# Variants of a minibinder against an Agreia PRC-barrel protein

A glycine in a helix near the target's amino terminus leaves a patch of surface with no side chain, where a binder can come close to the backbone. The site continues along a neighboring strand and into nearby loops. The target is a PRC-barrel domain-containing protein from an unclassified Agreia.

Target sequence: MIESRDIGGIVGAPALDPDGQKVGTVTQVLVDAESGQPRWATVNPGLFSGSDAFVPLDRAEWDREHLLLPYSKEQLKDSPRFAIDKALVPAEQELLRRHYDPDPADGSAATSDDAPGKHAGPVI

Starting minibinder, 77 residues: NPLSDLSMMIVKHRPKKKKIKGKDYRLFKIDGYVNNIKKQKIVKKIEMLALIADSELDKFDDVIEEARKKAKELKKQ

Computed backbone of the complex, before any changes:
């Protein structure tokens, strides 16, 4: 579990995929200001992309040398891209979360207008 | 209407390391942003610099707490 005491080592450190392969270098850590908890990092992928990717930290681990991610290099490459010189707004955070951990089909149905209420007739 | 949500702080290091008496130091920049939910607008709130010895990087929670305190003080201004 990533904690605020870990941030100083994580910034500038290599990020690894589940196979131990380097996917990039951590350039920033984004911290929830209310709780002090690290929530996101930006990873510069180096040779395969020119822009940093945002990754969630809630499933990441820190081994004192590497940021260990449960995500592949391809997932980072295909992630939504946002500016790194400002904070993420809630809509951007939701797009990132859906990319890395998409909801089950039941979650999508809970937000649709096809709920049974569309067939509800008025009481006579 | 005070901004109630300090949204995020962004931590990055400056690329230049500084050596003082044989010890390596890193310079970090912490930018704090306030999210105005009603206007969906981010407003930069704080800028803080921290010079931290490499041997003390595992105590970064103290830096984060100081940045949070500064952000709270500036919220009323």
């Amino acid at each position: 579990m990533i904690e605020s005491r870990d941030i100083g080592g994580i910034v500038g450190a290599p990020a690894l995929d589940p196979d131990g392969q380097k996917v990039g270098t951590v350039t920033q850590v984004l911290v929830d200001a209310e709780s002090g908890q690290p929530r996101w990092a930006t990873v510069n992928p180096g040779l395969f992309s020119g822009s940093d990717a945002f990754v969630p930290l809630d499933r990441a681990e820190w081994d004192r040398e590497h940021l260990l991610l449960p995500y592949s290099k391809e997932q980072l490459k295909d992630s939504p891209r946002f500016a790194i010189d400002k904070a993420l707004v809630p809509a951007e955070q939701e797009l990132l979360r859906r990319h890395y951990d998409p909801d089950p089909a039941d979650g999508s149905a809970a937000t649709s207008d096809d709920a049974p209420g569309k067939h509800a007739g008025p009481v006579i | 209407n005070p901004l109630s949500d300090l949204s995020m702080m962004i931590v990055k290091h400056r690329p230049k390391k500084k050596k003082i008496k044989g010890k390596d130091y890193r310079l970090f920049k912490i930018d704090g942003y306030v999210n105005n939910i009603k206007k969906q607008k981010i407003v930069k709130k704080i800028e803080m610099l921290a010079l931290i010895a490499d041997s003390e990087l595992d105590k970064f929670d103290d830096v984060i707490e100081e940045a949070r305190k500064k952000a709270k003080e500036l919220k009323k201004q």

All structures and binding outcomes here were predicted by computation, and none was measured.

In the starting model, the binder's first strand paired with the target backbone at V29, V31 and A33. The binder's helix covered target S4, R5, I7 and the glycine, G8, while its third and fourth strands met the target loop around A87. Each candidate was compared with the working design, the best one up to that point.

## The paired strand and the sheet beside it

M8Y, in the binder's first strand, was predicted to be tolerated, with no gain. The methionine lay against target L30, A87 and Q93. Tyrosine kept those neighbors, reached target V31, D32, R39 and W40, and hydrogen-bonded to W40 and Q93. The added contacts did not translate into an advantage, and methionine stayed.

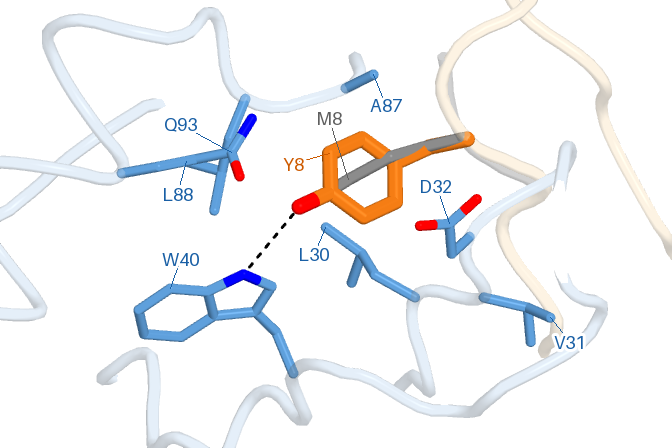
M8Y, with the old side chain in gray, the new one in orange, and target residues including L30, W40 and Q93 in blue. Each close-up shows one of several predicted models, with close polar atoms joined by dashes; some don't hold up in repeat predictions, and the text doesn't count them.

I10E+F28Q was predicted to be severely damaging and was dropped. Binder I10, in the first strand, had rested on target Q28 and K86, and F28, in the third, had covered target G8. The candidate could not be placed reliably on the target. Making two hydrophobic contacts polar probably undermined the interface, though neither substitution was examined alone.

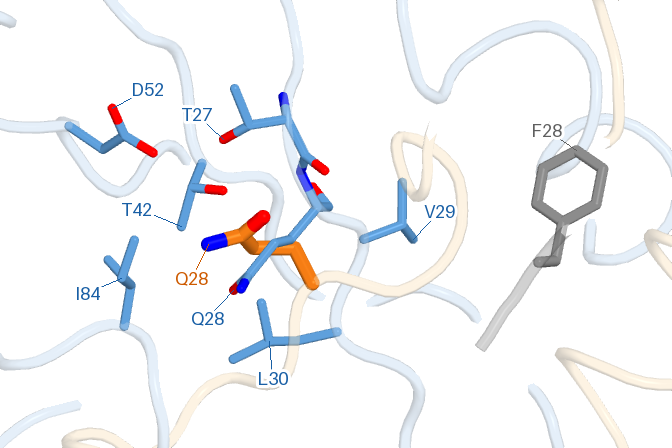
F28Q, with the variant laid onto the earlier pose, and target residues including Q28, V29 and L30.

H13Q+N35I outperformed the starting sequence in silico and became the working design. In the third strand, N35 had only grazed target P90, whereas isoleucine settled against target A87 and V89. In the first strand, glutamine gave up most of the histidine's contact with target V11. Binder K12 also gained a salt bridge to target D85, and R26 a hydrogen bond to the backbone of target G8. A nonpolar side chain meeting a nonpolar loop is a plausible explanation, but the gain belongs to the pair.

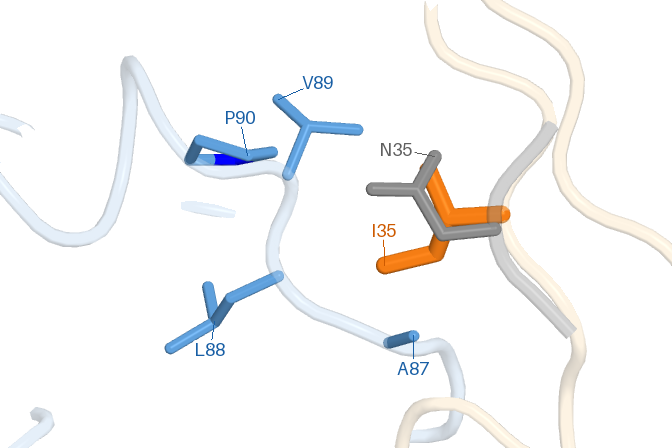
N35I beside target A87, L88, V89 and P90.

V11L+Y33Q was computed to be highly unfavorable and was set aside. Binder V11 had touched target I7 while pairing with the backbone of V29, and Y33 had lain across target K86 and A87. No dependable model of the new complex emerged. Leucine favors strands less than valine does, and glutamine lacks tyrosine's flat ring, so either could have contributed.

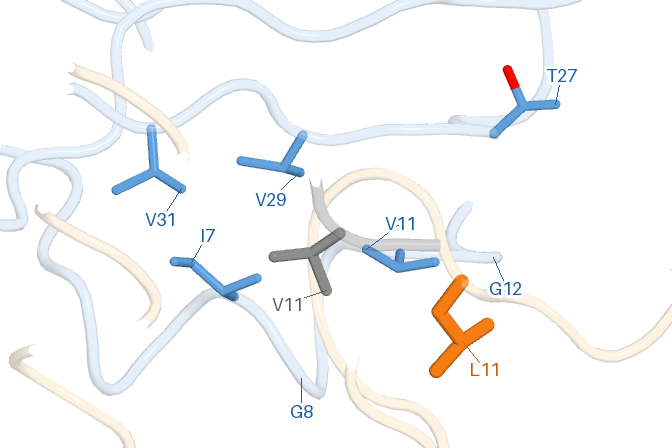
V11L, with the variant superimposed on the earlier pose, near target I7, V11, V29 and V31.

## The target's amino-terminal helix and the A33 loop

R26A+L57Y left predicted binding about the same and was not adopted. Alanine removed the hydrogen bonds from the binder's third strand to the backbone of target G8 and V11, while the loop tyrosine covered G8 as leucine had. Binder K75 gained a salt bridge to target E34. The arginine's bonds appeared dispensable in this setting.

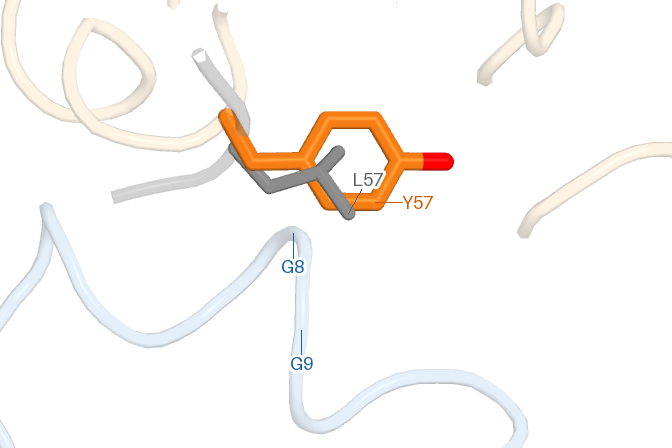
L57Y next to target G8 and G9.

F60L+R68K, both in the binder helix, was predicted to weaken binding and was rejected. Leucine retained the phenylalanine's contacts with target I7 and G8 but no longer reached R5. Lysine leaned on target G36, without the arginine's hydrogen bonds to the backbone of A33 and E34. Binder I64 also lost target S4 and V31, suggesting a less snugly seated helix.

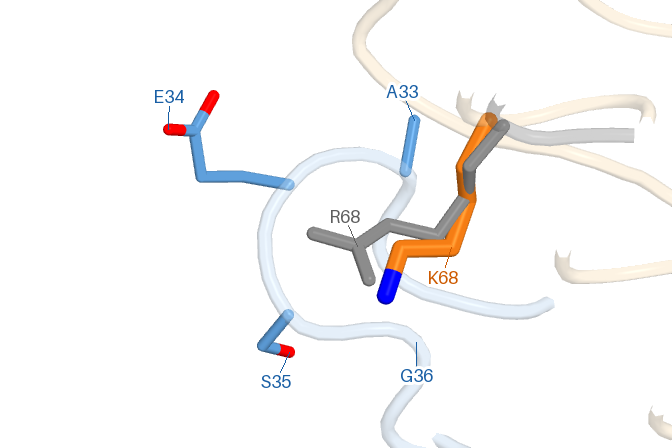
R68K alongside target A33, E34, S35 and G36.

R26M+L57D underperformed in silico by a wide margin and was discarded. Neither new side chain held a stable contact, so the bonds from binder R26 and the cover that L57 gave target G8 were both gone. Binder F28 also left G8. Since losing the arginine had been tolerated alongside L57Y, aspartate is the likelier cause: a short, charged side chain is poorly suited to covering a bare patch of helix.

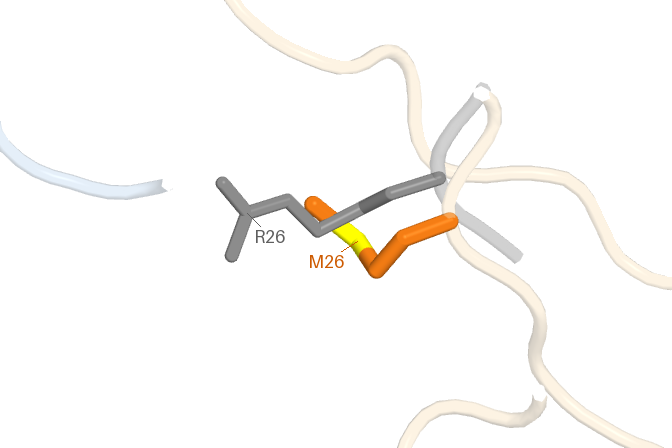
R26M, with the old binder laid onto the new pose and no target residue near enough to draw.

With M9L+R68K, the computed result was neutral, and the working design stood. Leucine preserved the first strand's backbone bond to target V31 and its contact with A33, though its side chain no longer met V31. This time lysine hydrogen-bonded to the backbone of target E34. Its acceptance here points toward F60L as the costlier half of the earlier pair, without proving it.

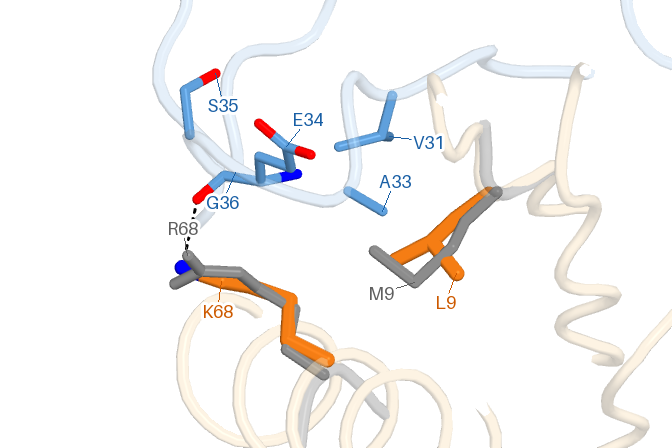
M9L and R68K with target V31, A33, E34, S35 and G36.

F60Q+I64V was computed to be unfavorable and was not kept. These binder helix residues had together covered target S4, R5, I7, G8, V31 and G36. Afterward, glutamine merely brushed G8, valine made no lasting contact, and the binder shifted on the target. The smaller, less hydrophobic pair probably could not hold the helix against this patch.

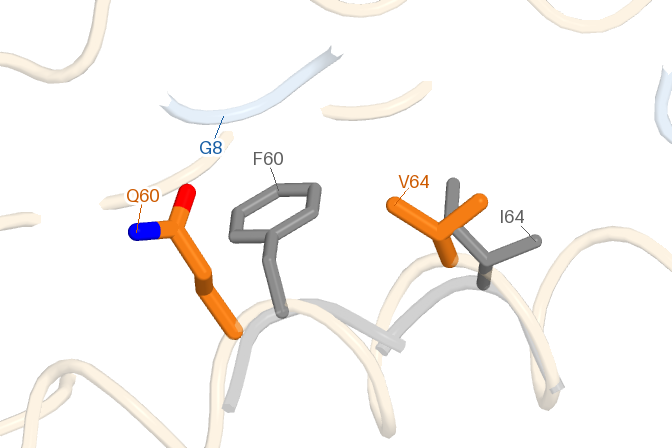
F60Q and I64V near target G8, with the old binder laid onto the new pose.

## Along the strand edge

Q13H+I46M was predicted to be advantageous, and both substitutions were carried forward. The restored histidine lay against target V11 and hydrogen-bonded to its backbone, where glutamine had hardly reached. Binder position 46, in the fourth strand, had no consistent target contact before or after. Binder K12 exchanged its salt bridge for contact with target Q28, and Q40 reached target A91. Histidine offers the more direct explanation, although an effect of methionine through the binder's fold cannot be excluded.

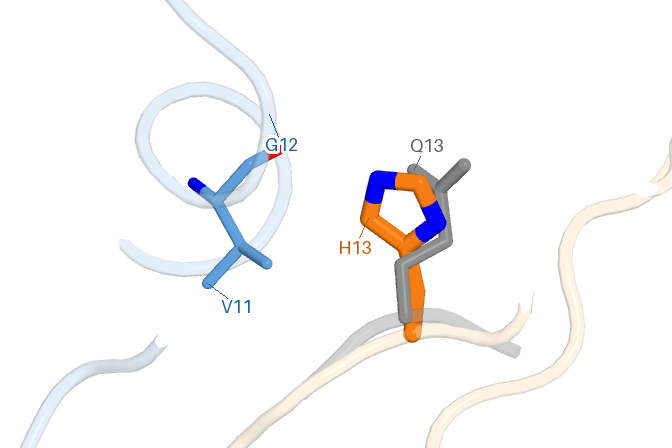
Q13H beside target V11 and G12.

S7P underperformed the working design in silico, so serine remained. Proline kept the backbone hydrogen bond with target A33 and added contact with A33 and E34, which does not explain the decline. Its ring restricts the backbone and may have strained the binder's first strand.

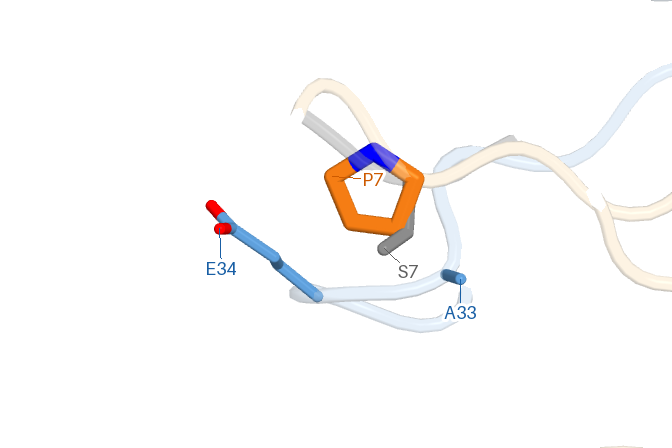
S7P next to target A33 and E34.

K12V was predicted to strengthen binding and entered the working design. Lysine had lain against target Q28, whereas valine met target I7 and V11 and paired with the backbone of V29, previously the partner of binder V11. The strand had slipped by one residue: binder M8 took over the bond to target A33 from S7, and M9 moved onto target L30. A branched, strand-favoring side chain probably suited the hydrophobic patch and encouraged this register.

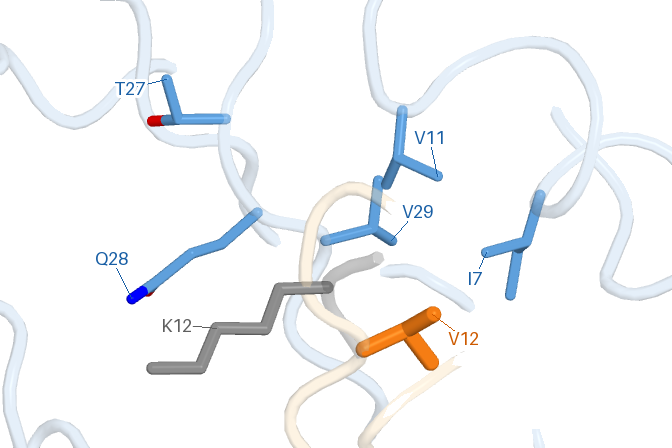
K12V among target I7, V11, T27, Q28 and V29.

## The A87 loop and the flanks of the site

Y33F made no appreciable difference to predicted binding, and tyrosine was retained. Both rings rested on target K86 and A87, which suggests that the hydroxyl added little at this third-strand position.

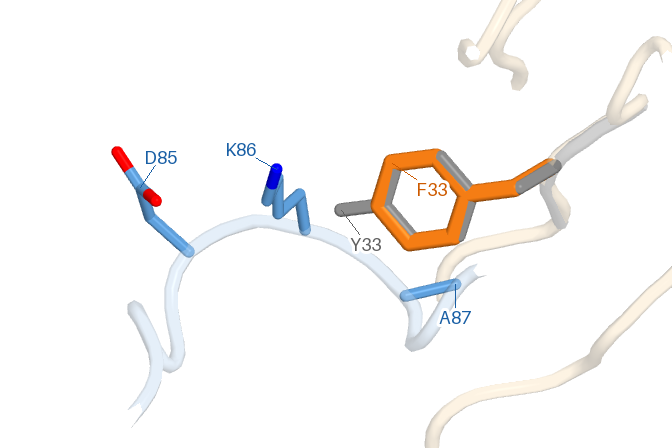
Y33F beside target D85, K86 and A87.

S7N+D61E was predicted to be tolerated but did not displace the working design. Binder S7 no longer had a regular partner, and asparagine only skimmed target D32 and E34. In the binder helix, glutamate kept the aspartate's contact with target S4 and lost R5. Both exchanges preserved polarity and charge, which may explain their mildness.

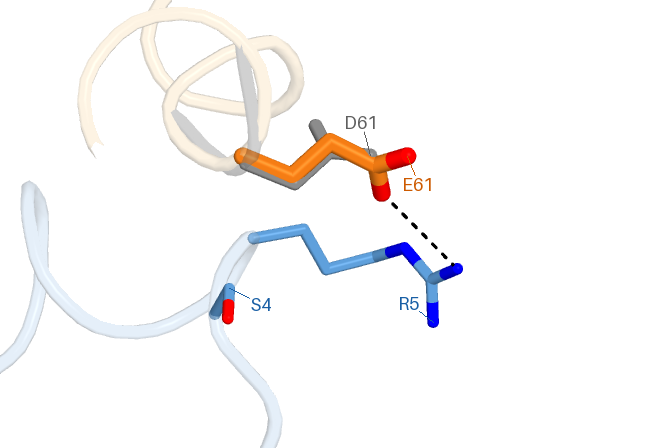
D61E near target S4 and R5.

For H13K+R14L, the prediction was again level, and neither was kept. Binder H13, which now faced target Q28, gave way to a lysine that formed a salt bridge with target D85. In the following loop, leucine touched target V11 where arginine had touched G12. The backbone bond to target T27 survived, as might be expected of a bond that needs no particular side chain.

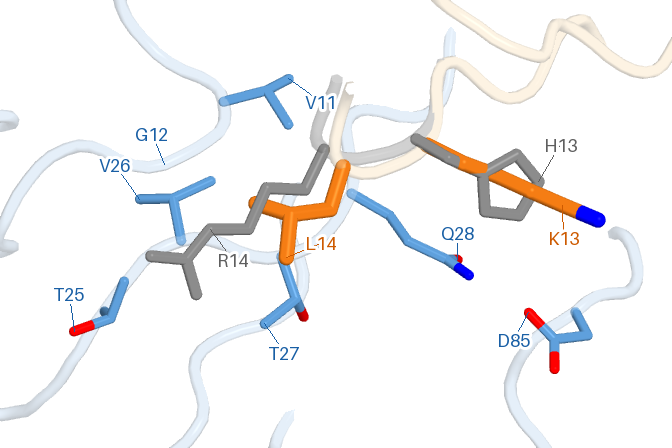
R14L and H13K with target residues including V11, G12, T27, Q28 and D85.

I35V+D58F performed on a par with the working design in silico and was left out. Valine met target V89 just as isoleucine had, and binder loop position 58 stayed at the fringe of target R5 with either side chain. A smaller branched residue seemed sufficient against V89.

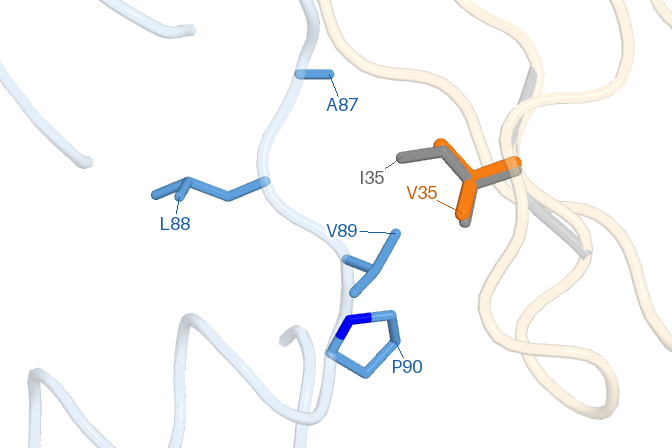
I35V beside target A87, L88, V89 and P90.

S7H+I64N was computed to be neutral and was not taken forward. Histidine reached the target's terminal I124 and hydrogen-bonded to its backbone. In the binder helix, asparagine lost the isoleucine's contacts with target I7 and V31 but hydrogen-bonded to S4 and the backbone of G36. The new polar bonds may have offset the lost hydrophobic contact.

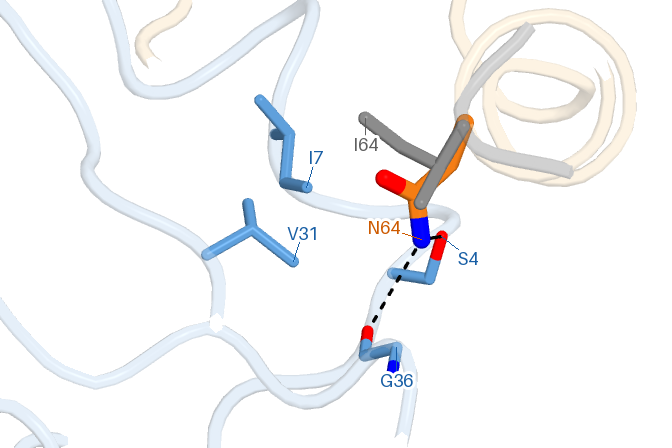
I64N among target S4, I7, V31 and G36.

## The whole interface

The best design carried K12V+N35I+I46M relative to the start. It outperformed the start in silico by a large margin, and its interface was predicted with confidence.

Final sequence: NPLSDLSMMIVVHRPKKKKIKGKDYRLFKIDGYVINIKKQKIVKKMEMLALIADSELDKFDDVIEEARKKAKELKKQ

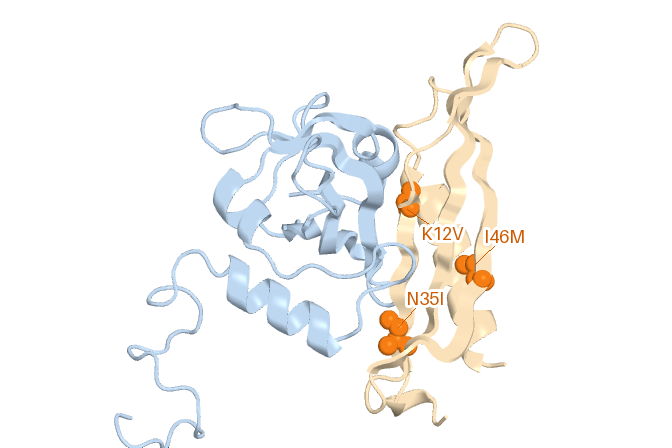
The final complex, with the target in pale blue, the binder in pale orange, and side chains that differ from the start as orange spheres.

The predictions favored a binder strand that paired with the target's edge, with binder positions 8, 10, 12 and 14 bonded to the backbone of target A33, V31, V29 and T27. Valine was preferred to lysine at binder position 12, facing target I7 and V11. Against the target loop from K86 to V89, the favored designs had an aromatic ring at binder position 33 and isoleucine or valine at 35. Over target G8 they had large, mainly nonpolar side chains: binder F28, F60, and leucine or tyrosine at 57. Binder positions 13, 14, 26, 58, 61, 64 and 68 each accepted an alternative in at least one combination.

The predictions argued against proline at binder position 7. On the evidence of paired substitutions only, they also disfavored shrinking F60, placing charged or small polar residues over target G8, and the combinations I10E+F28Q and V11L+Y33Q. Extra contacts alone, as with M8Y and S7P, were no guarantee of stronger predicted binding.